Reading a minibinder's interface with an RNase H type-1 domain protein

The target is an RNase H type-1 domain-containing protein from the walnut family, Juglandaceae, and the sequence used may be just one domain of it. All structures and binding effects here are computed, and none has been measured.

Target sequence: MARVHRWTKPAVGGFKVNWDAAVQSRLGRIGIGVLIRDHQGLVIGALRANRPLRGNAFDAEAYGFVLACVFCKEIGIRQFGLEGDSKQVVDQVIHGCPNWSLGGCLISDAKAALIPAVDWSISHVYREANMAAHKLAQAAFECTEDLYDIEIWPPCILQVVTEEMRH

The starting binder has 88 residues: MIRLSSELVDGRVVMEAEDPGGRRVRYELPLAPDMTEAEIEKLVLANWQRLYLYLNARIEPESSPEIRAELRRITRLATERLRERARR

Folding the sequences together gives this model.
């Protein structure tokens, strides 16, 4: 059995933020999931957002990054690590030069939102370590409005979050 | 239902979208001197999608005929201005 990457808890005093975007190309819609967890793996906040977008996967993931950054700012956490399973977006955030594509603009906007005194990092993870965010993104298609859950576990991630807390 | 207005100011394309509730989002786009009309069209379309996303509109992403006409208008105006400068 090949070793799978697993979600790992952040250090005490920090938070881990996972995000994912799902695309329904035929319908021109995207679903965004964001999950913030503390050092015990407890859910601090969750977001499900359904948006019309006829962009590619990069644009969808970039918009998910915007929502993740805004959500972190609104919750008021100041030290956190972001994780996403789009290597292209993560690389663009870390290394990218400004560009005027939709996704490029979205990434620049998100980074600007975090500038004031926020200690953050970002890394790429495999889907297996991002399953909770993935489930939120899929569930977002059933939402007509943005759903924010503060210290409440959405049913769609209950099993995954419970399992990931054991590690 | 969402209104898009745009203009060309000092070689920059200014685009603003307003939802029925009066929320507005505005961005300016610089133009590079050598941009083709196709490149400008792509840029203004991307910026319309950006404005739309930030308004958090639940309206279908498909642009209305009115929106499409405005995108074409500003694309052509910006293209003409760049061509005029290239002739100096």
């Amino acid at each position: 059995m090949a070793r799978v990457h697993r979600w790992t808890k952040p250090a005490v005093g920090g938070f881990k933020v996972n995000w994912d975007a799902a695309v329904q190309s035929r319908l021109g819609r995207i679903g965004i999931g964001v999950l913030i967890r503390d050092h015990q793996g407890l859910v601090i906040g969750a977001l499900r957002a359904n948006r019309p977008l006829r962009g590619n996967a990069f644009d969808a993931e970039a918009y998910g990054f915007v929502l993740a950054c805004v959500f972190c700012k609104e919750i008021g956490i100041r030290q956190f690590g972001l994780e996403g399973d789009s290597k292209q977006v993560v690389d663009q955030v870390i290394h990218g030069c400004p560009n005027w594509s939709l996704g490029g603009c979205l990434i620049s906007d998100a980074k600007a939102a975090l500038i004031p005194a926020v200690d953050w990092s970002i890394s790429h993870v495999y889907r297996e370590a991002n399953m909770a965010a993935h489930k939120l993104a899929q569930a977002a298609f059933e939402c007509t409005e943005d759903l924010y859950d503060i210290e409440i576990w959405p049913p769609c991630i209950l099993q995954v979050v419970t399992e990931e807390m054991r590690h | 239902m969402i209104r898009l207005s745009s203009e060309l100011v000092d070689g920059r394309v200014v685009m603003e979208a307003e939802d029925p509730g009066g929320r507005r989002v505005r961005y300016e786009l610089p133009l590079a001197p050598d941009m083709t009309e196709a490149e400008i069209e792509k840029l203004v379309l991307a910026n319309w999608q950006r404005l739309y996303l930030y308004l958090n509109a639940r309206i279908e992403p498909e642009s209305s005929p009115e929106i499409r006409a405005e995108l074409r208008r500003i694309t052509r105006l910006a293209t003409e201005r760049l061509r005029e400068r290239a002739r100096r």

The site on the target includes helical residues Y63, L102, C105, L106 and D109, strand residues R51 and P52, and loop residues L53, R54 and W100. Every replacement below is in the binder, and each mutant is made from and compared with the parent sequence, the best design so far.

1. What does R58P do? This loop arginine packs against target T144 and hydrogen-bonds to its backbone, but also lies near target R29 and R51. Predicted binding is stronger, and the mutant becomes the parent sequence. The proline only grazes target P52, and the pose shifts: binder A32 and M35 reach target W100 and binder Y54 meets target Y63, while a few other contacts lapse. Relief of repulsion between positive charges is a likely reason.

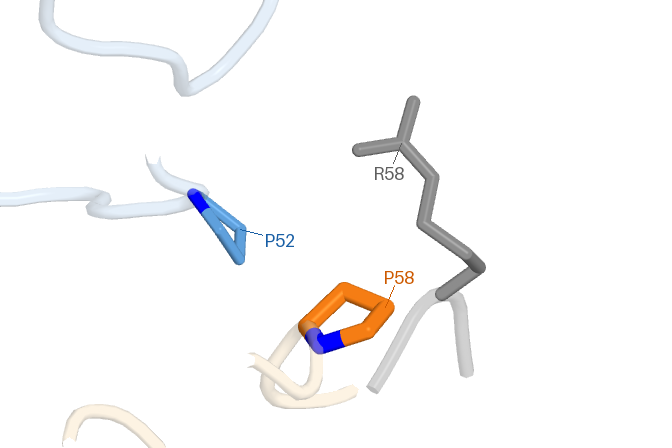
R58P near target P52, with the old binder laid onto the new pose; close-ups show old side chains in gray, new ones in orange and target residues in blue. Throughout, dashed lines are the polar contacts of just the one model drawn; the discussion ignores those that don't recur across predictions.

2. How do E39I, L43I, R50H and L53R fare in the first helix? Binder E39 and L43 rest on target W100, R50 packs on target C105 and forms a salt bridge with target D109, and binder L53 lies against target L53, Y63 and L106. Predicted affinity decreases sharply, with no reliable pose. Putting a charge into a hydrophobic patch and losing a salt bridge are both plausible causes.

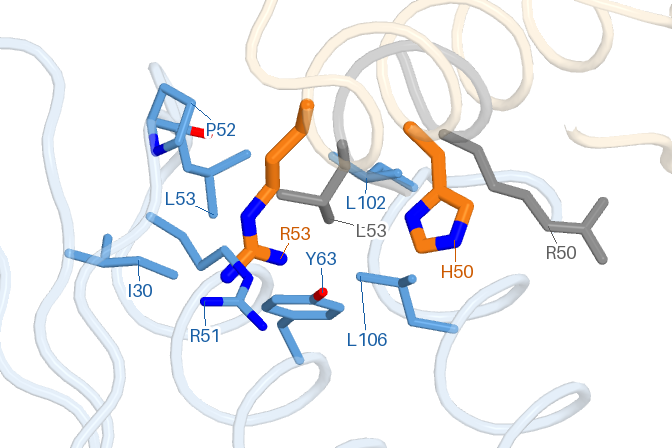
R50H and L53R laid onto the parent's pose, near target L53, Y63, L102 and L106.

3. What about K42E, W48F and N56G? Helical K42 and W48 have no lasting target contact, and loop residue N56 brushes target N50, R51 and P52. The mutant outperforms in silico, and all three replacements are kept. E42 now packs against target W100, F48 stays out of contact, and G56 skims target P52. The new packing may help, though no replacement is tested alone.

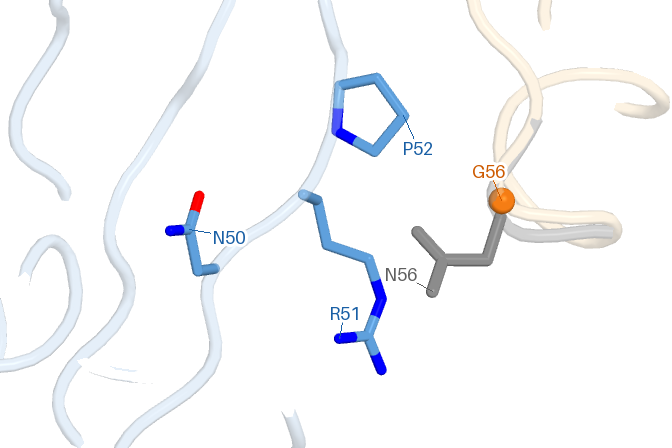
N56G beside target N50, R51 and P52.

4. Can L53M stand in for the helical leucine that contacts target L53, Y63 and L106? The mutant is expected to be a much weaker binder, and no convincing complex emerges. This single replacement isolates the position. Methionine is hydrophobic too, so the patch probably needs leucine's compact, branched shape.

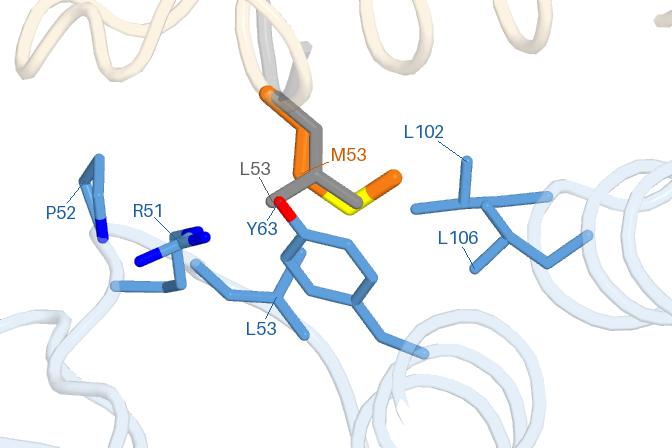
L53M among target R51, P52, L53, Y63, L102 and L106.

5. What follows from A46E, L53A, G56D and A57G? In the helix, A46 sits against target S101 and binder L53 fills its hydrophobic patch; loop residues G56 and A57 lightly touch target P52. The combination is predicted to destabilize the complex severely, leaving the pose uncertain. Shrinking the leucine could be enough, given its sensitivity, although the other replacements may contribute.

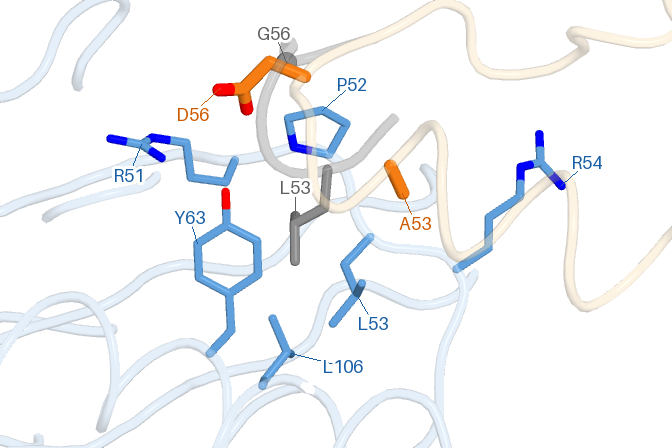
L53A and G56D near target P52, L53, R54, Y63 and L106.

6. Do Y27F and P30V, in the third strand, matter? Y27 makes no stable target contact, and P30 only grazes target W100. Predicted affinity increases, and the parent sequence takes on both. Neither new residue holds a target contact. Elsewhere, binder Y54, P58 and E60 gain packing on target V66, P52 and R54 respectively, while A32 eases off target W100. Any benefit seems indirect, perhaps through how the binder settles.

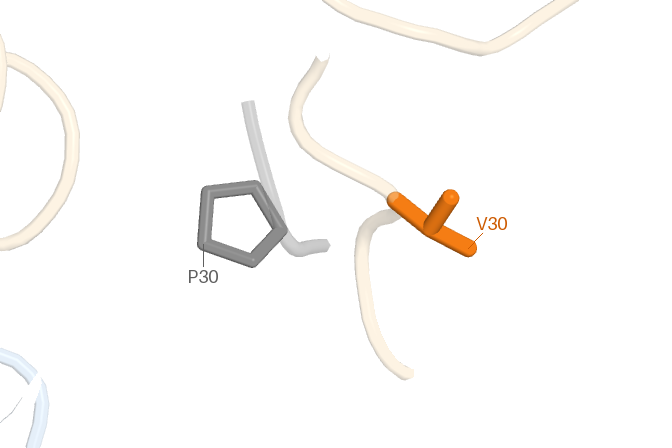
P30V, with no target residue close enough to draw.

7. What happens with M35L, R50A and L53A? Loop residue M35 leans on target W100, R50 contacts target L102 and pairs with target D109, and binder L53 now packs against target R51, Y63 and L106. Predicted binding is far weaker, without a dependable pose. The two alanines presumably strip away both charge pairing and hydrophobic packing.

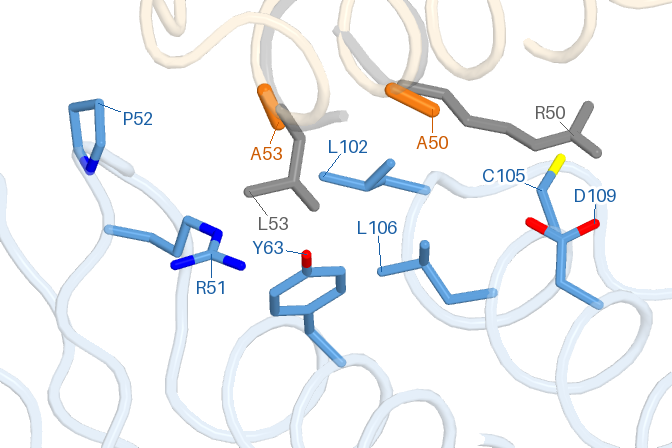
L53A and R50A laid onto the parent's pose, near target Y63, L102, L106 and D109.

8. Can the neutral amides of E42Q and R50N serve where E42 rests on target W100 and R50 meets target L102 and D109? The mutant underperforms badly in silico and finds no credible placement. Asparagine is short and uncharged, so loss of the salt bridge is the likelier explanation, though E42Q is not ruled out.

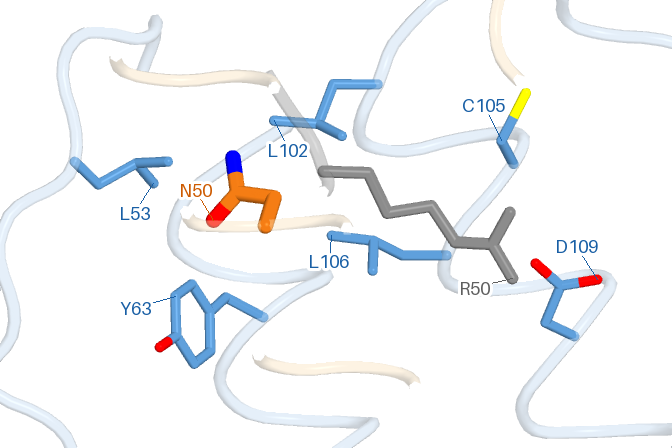
R50N near target L102, C105, L106 and D109.

9. What if the same positions, facing target W100 and target L102 and D109, take E42A and R50H instead? Predicted affinity decreases steeply, and the pose is again unresolved. Histidine is mostly neutral and lacks arginine's reach, so it would probably be a poor partner for the aspartate.

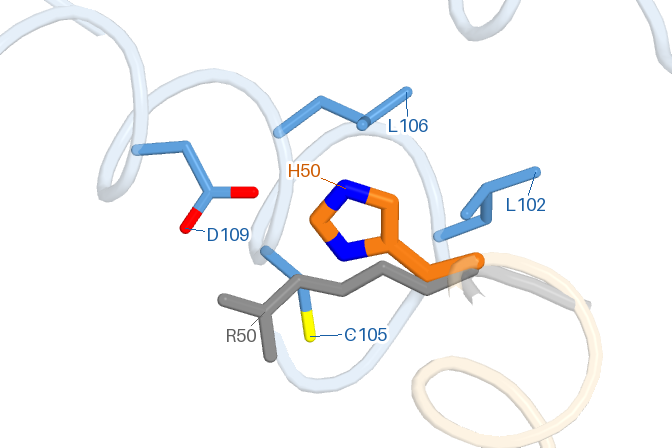
R50H laid onto the parent's pose, beside target L102, C105, L106 and D109.

10. How does the binder respond to M35L, A46E and R50A? M35 contacts target W100, A46 nestles against target S101 and L102, and R50 bridges to target D109. This is expected to be a far weaker binder, with no trustworthy pose. Alanine cannot form the salt bridge, and glutamate may crowd a space that suits a methyl group.

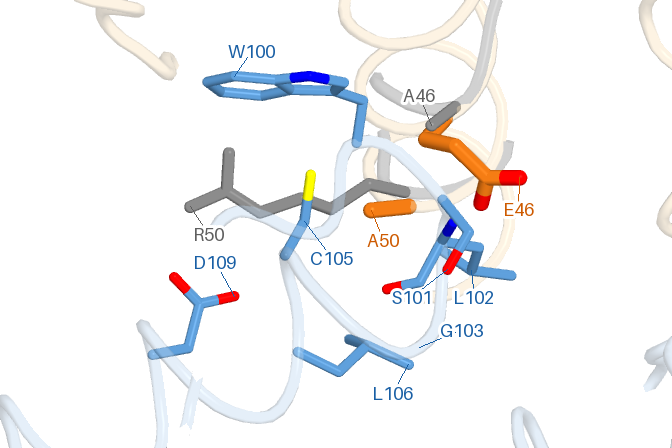
A46E and R50A laid onto the parent's pose, near target W100, S101, L102 and D109.

11. Where do A46N, N47Q, R50F and A57S lead? A46 packs against target S101 and L102, and R50 engages target L102 and D109, while N47 and A57 just brush target C105 and P52 respectively. The set is predicted to destabilize the complex greatly, and no clear binding mode remains. Phenylalanine offers bulk without charge, which may leave the aspartate unpartnered, but the four effects cannot be separated.

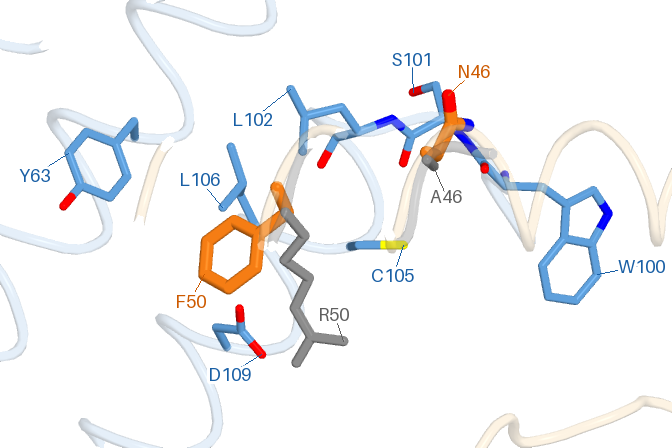
R50F and A46N laid onto the parent's pose, near target S101, L102, C105 and D109.

12. What comes of M35V, A46S and L53F? The old residues touch target W100, target S101 and L102, and target R51, Y63 and L106, in that order. Predicted binding is much weaker, and the binder cannot be placed reliably. A rigid ring may fit the leucine's spot poorly, consistent with a need for shape as well as hydrophobicity.

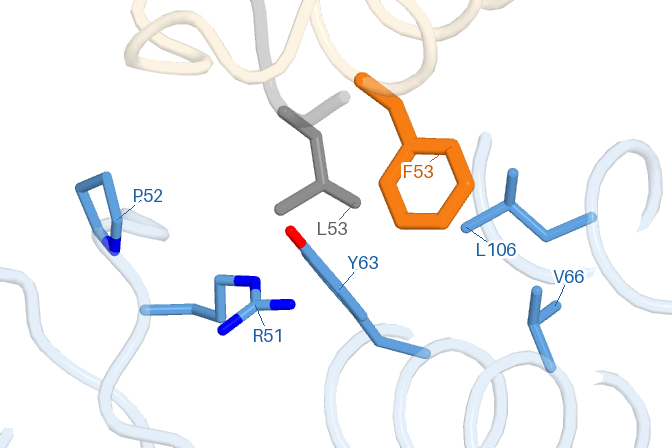
L53F among target R51, P52, Y63, V66 and L106.

13. Does S64D, at a loop serine with no regular target contact, make a difference? Predicted affinity is essentially unchanged, and the parent sequence stays. The aspartate also makes no steady contact, which probably explains the indifference. Binder E60 stops packing on target R54 at no evident cost.

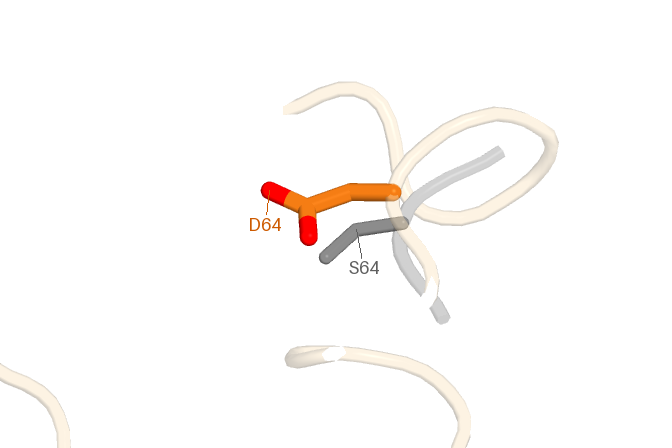
S64D, with no target residue near enough to show.

14. What do the charge reversals E42R and E60K bring? E42 packs on target W100, and loop residue E60 both packs and forms a salt bridge with target R54. The mutant underperforms in silico. R42 still rests on the tryptophan, but K60 loses contact with the target. Trading an attractive charge pair for like charges is a plausible cause, though R42 may share responsibility.

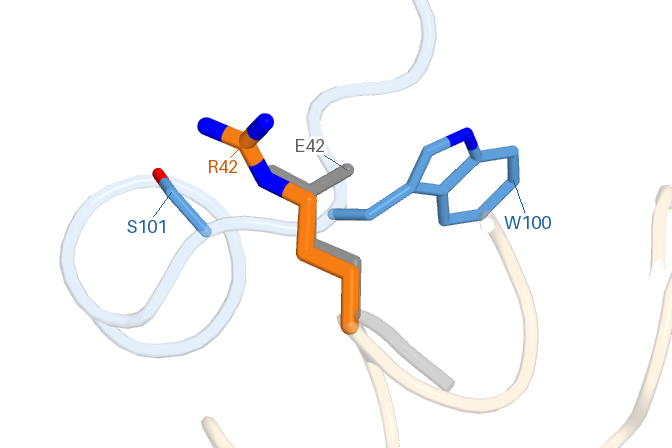
E42R beside target W100 and S101.

15. How about E42R, Q49R, R50K and G56L? E42 lies on target W100, helical Q49 on target L102, R50 contacts target L102 and D109, and G56 skims target P52. Predicted affinity decreases drastically, with no settled pose. Lysine keeps the charge at position 50, so arginine's reach and hydrogen-bonding geometry may matter, but the other three replacements cloud that inference.

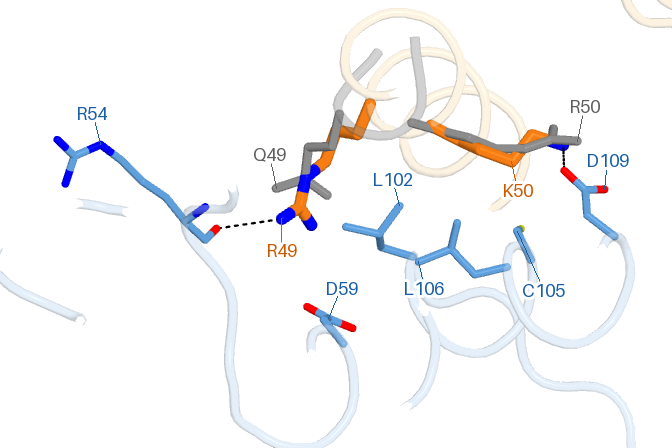
R50K and Q49R near target R54, D59, L102 and D109.

16. What is the effect of E39R, Y54F, A57G and E60A? Helical Y54 packs against target Y63, V66 and L106 and hydrogen-bonds to target D109. E39 contacts target W100, A57 grazes target P52, and E60 pairs with target R54. The mutant is expected to be a much weaker binder, and its pose is unreliable. Removing the tyrosine hydroxyl and the glutamate at 60 eliminates two polar links, either of which could matter.

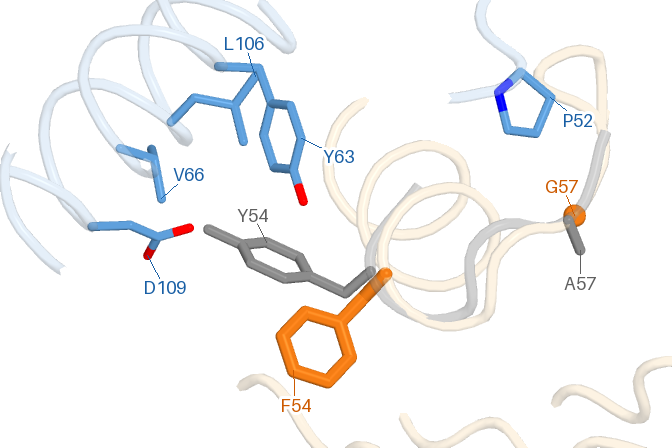
Y54F and A57G laid onto the parent's pose, near target P52, Y63, V66, L106 and D109.

17. What changes with I2V, L29V, V30P and A32P? Loop residue I2 and strand residues L29 and V30 have no steady target contact, while loop residue A32 lightly touches target W100. The mutant is predicted to stabilize the complex and becomes the parent sequence. P32 packs on target W100, the restored P30 grazes it, and both valines stay clear, while binder E39 and E60 lose their packing on target W100 and R54. Proline stacks well on aromatic rings and stiffens loops, which may explain the gain.

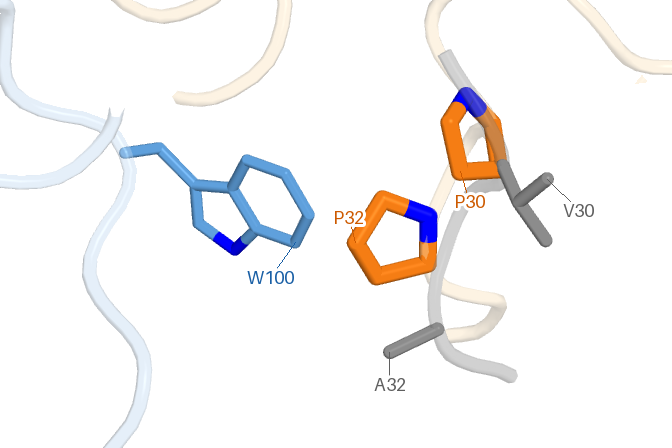
A32P and V30P beside target W100.

18. Are A46L and R50Q accommodated? A46 sits against target S101 and L102, and R50 now packs on target C105 while pairing with target D109. Predicted binding is far weaker, and no believable pose appears. Glutamine lacks the charge for a salt bridge, and leucine may be too large for the alanine's space.

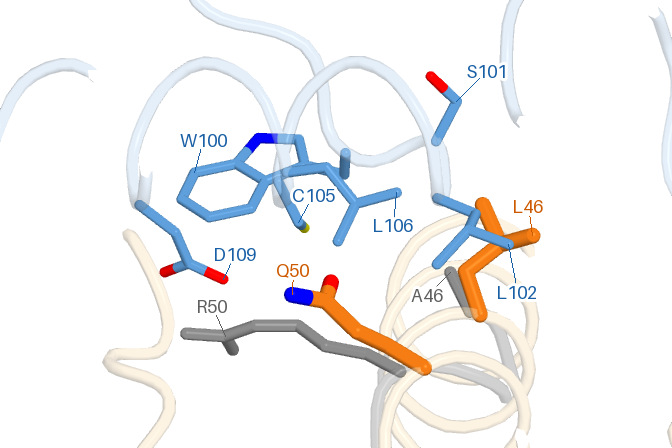
R50Q and A46L laid onto the parent's pose, near target S101, L102, C105 and D109.

The best design overall is mutant 17, which carries I2V, Y27F, L29V, A32P, K42E, W48F, N56G and R58P. Its predicted binding is much stronger than the starting binder's, and its interface is modelled with confidence.

Final sequence: MVRLSSELVDGRVVMEAEDPGGRRVRFEVPLPPDMTEAEIEELVLANFQRLYLYLGAPIEPESSPEIRAELRRITRLATERLRERARR

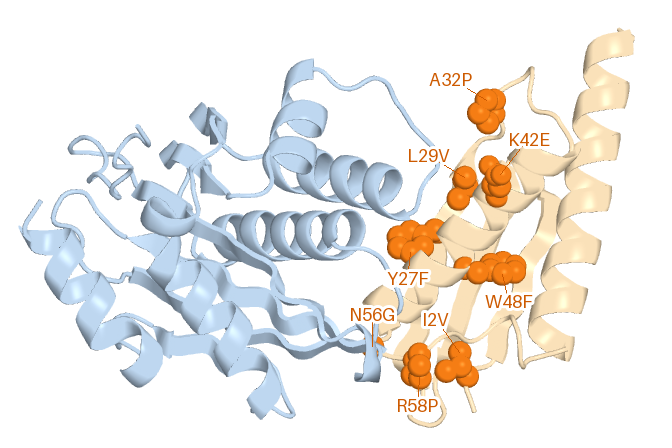
The final complex, with the target in pale blue, the binder in pale orange and side chains that differ from the start as orange spheres.

The predictions favor a binder whose first helix carries the interface. Leucine at binder position 53, against target R51, Y63 and L106, has the firmest support, since even methionine alone sharply lowers predicted affinity. Arginine at 50 pairs with target D109, and tyrosine at 54 hydrogen-bonds to the same aspartate while packing on target Y63, V66 and L106. A small alanine at 46 suits target S101 and L102, with binder Q49 alongside. Every mutant altering 46, 50 or 54 fares far worse in silico, though always with other replacements present.

Around this core, the predictions favor nonpolar cover for target W100 from binder P32, M35 and L43, and proline at 58 against target P52. They argue against reshaping the leucine, removing the partners of target D109, enlarging position 46, or placing positive charge at binder positions 58 and 60, near the target's arginines.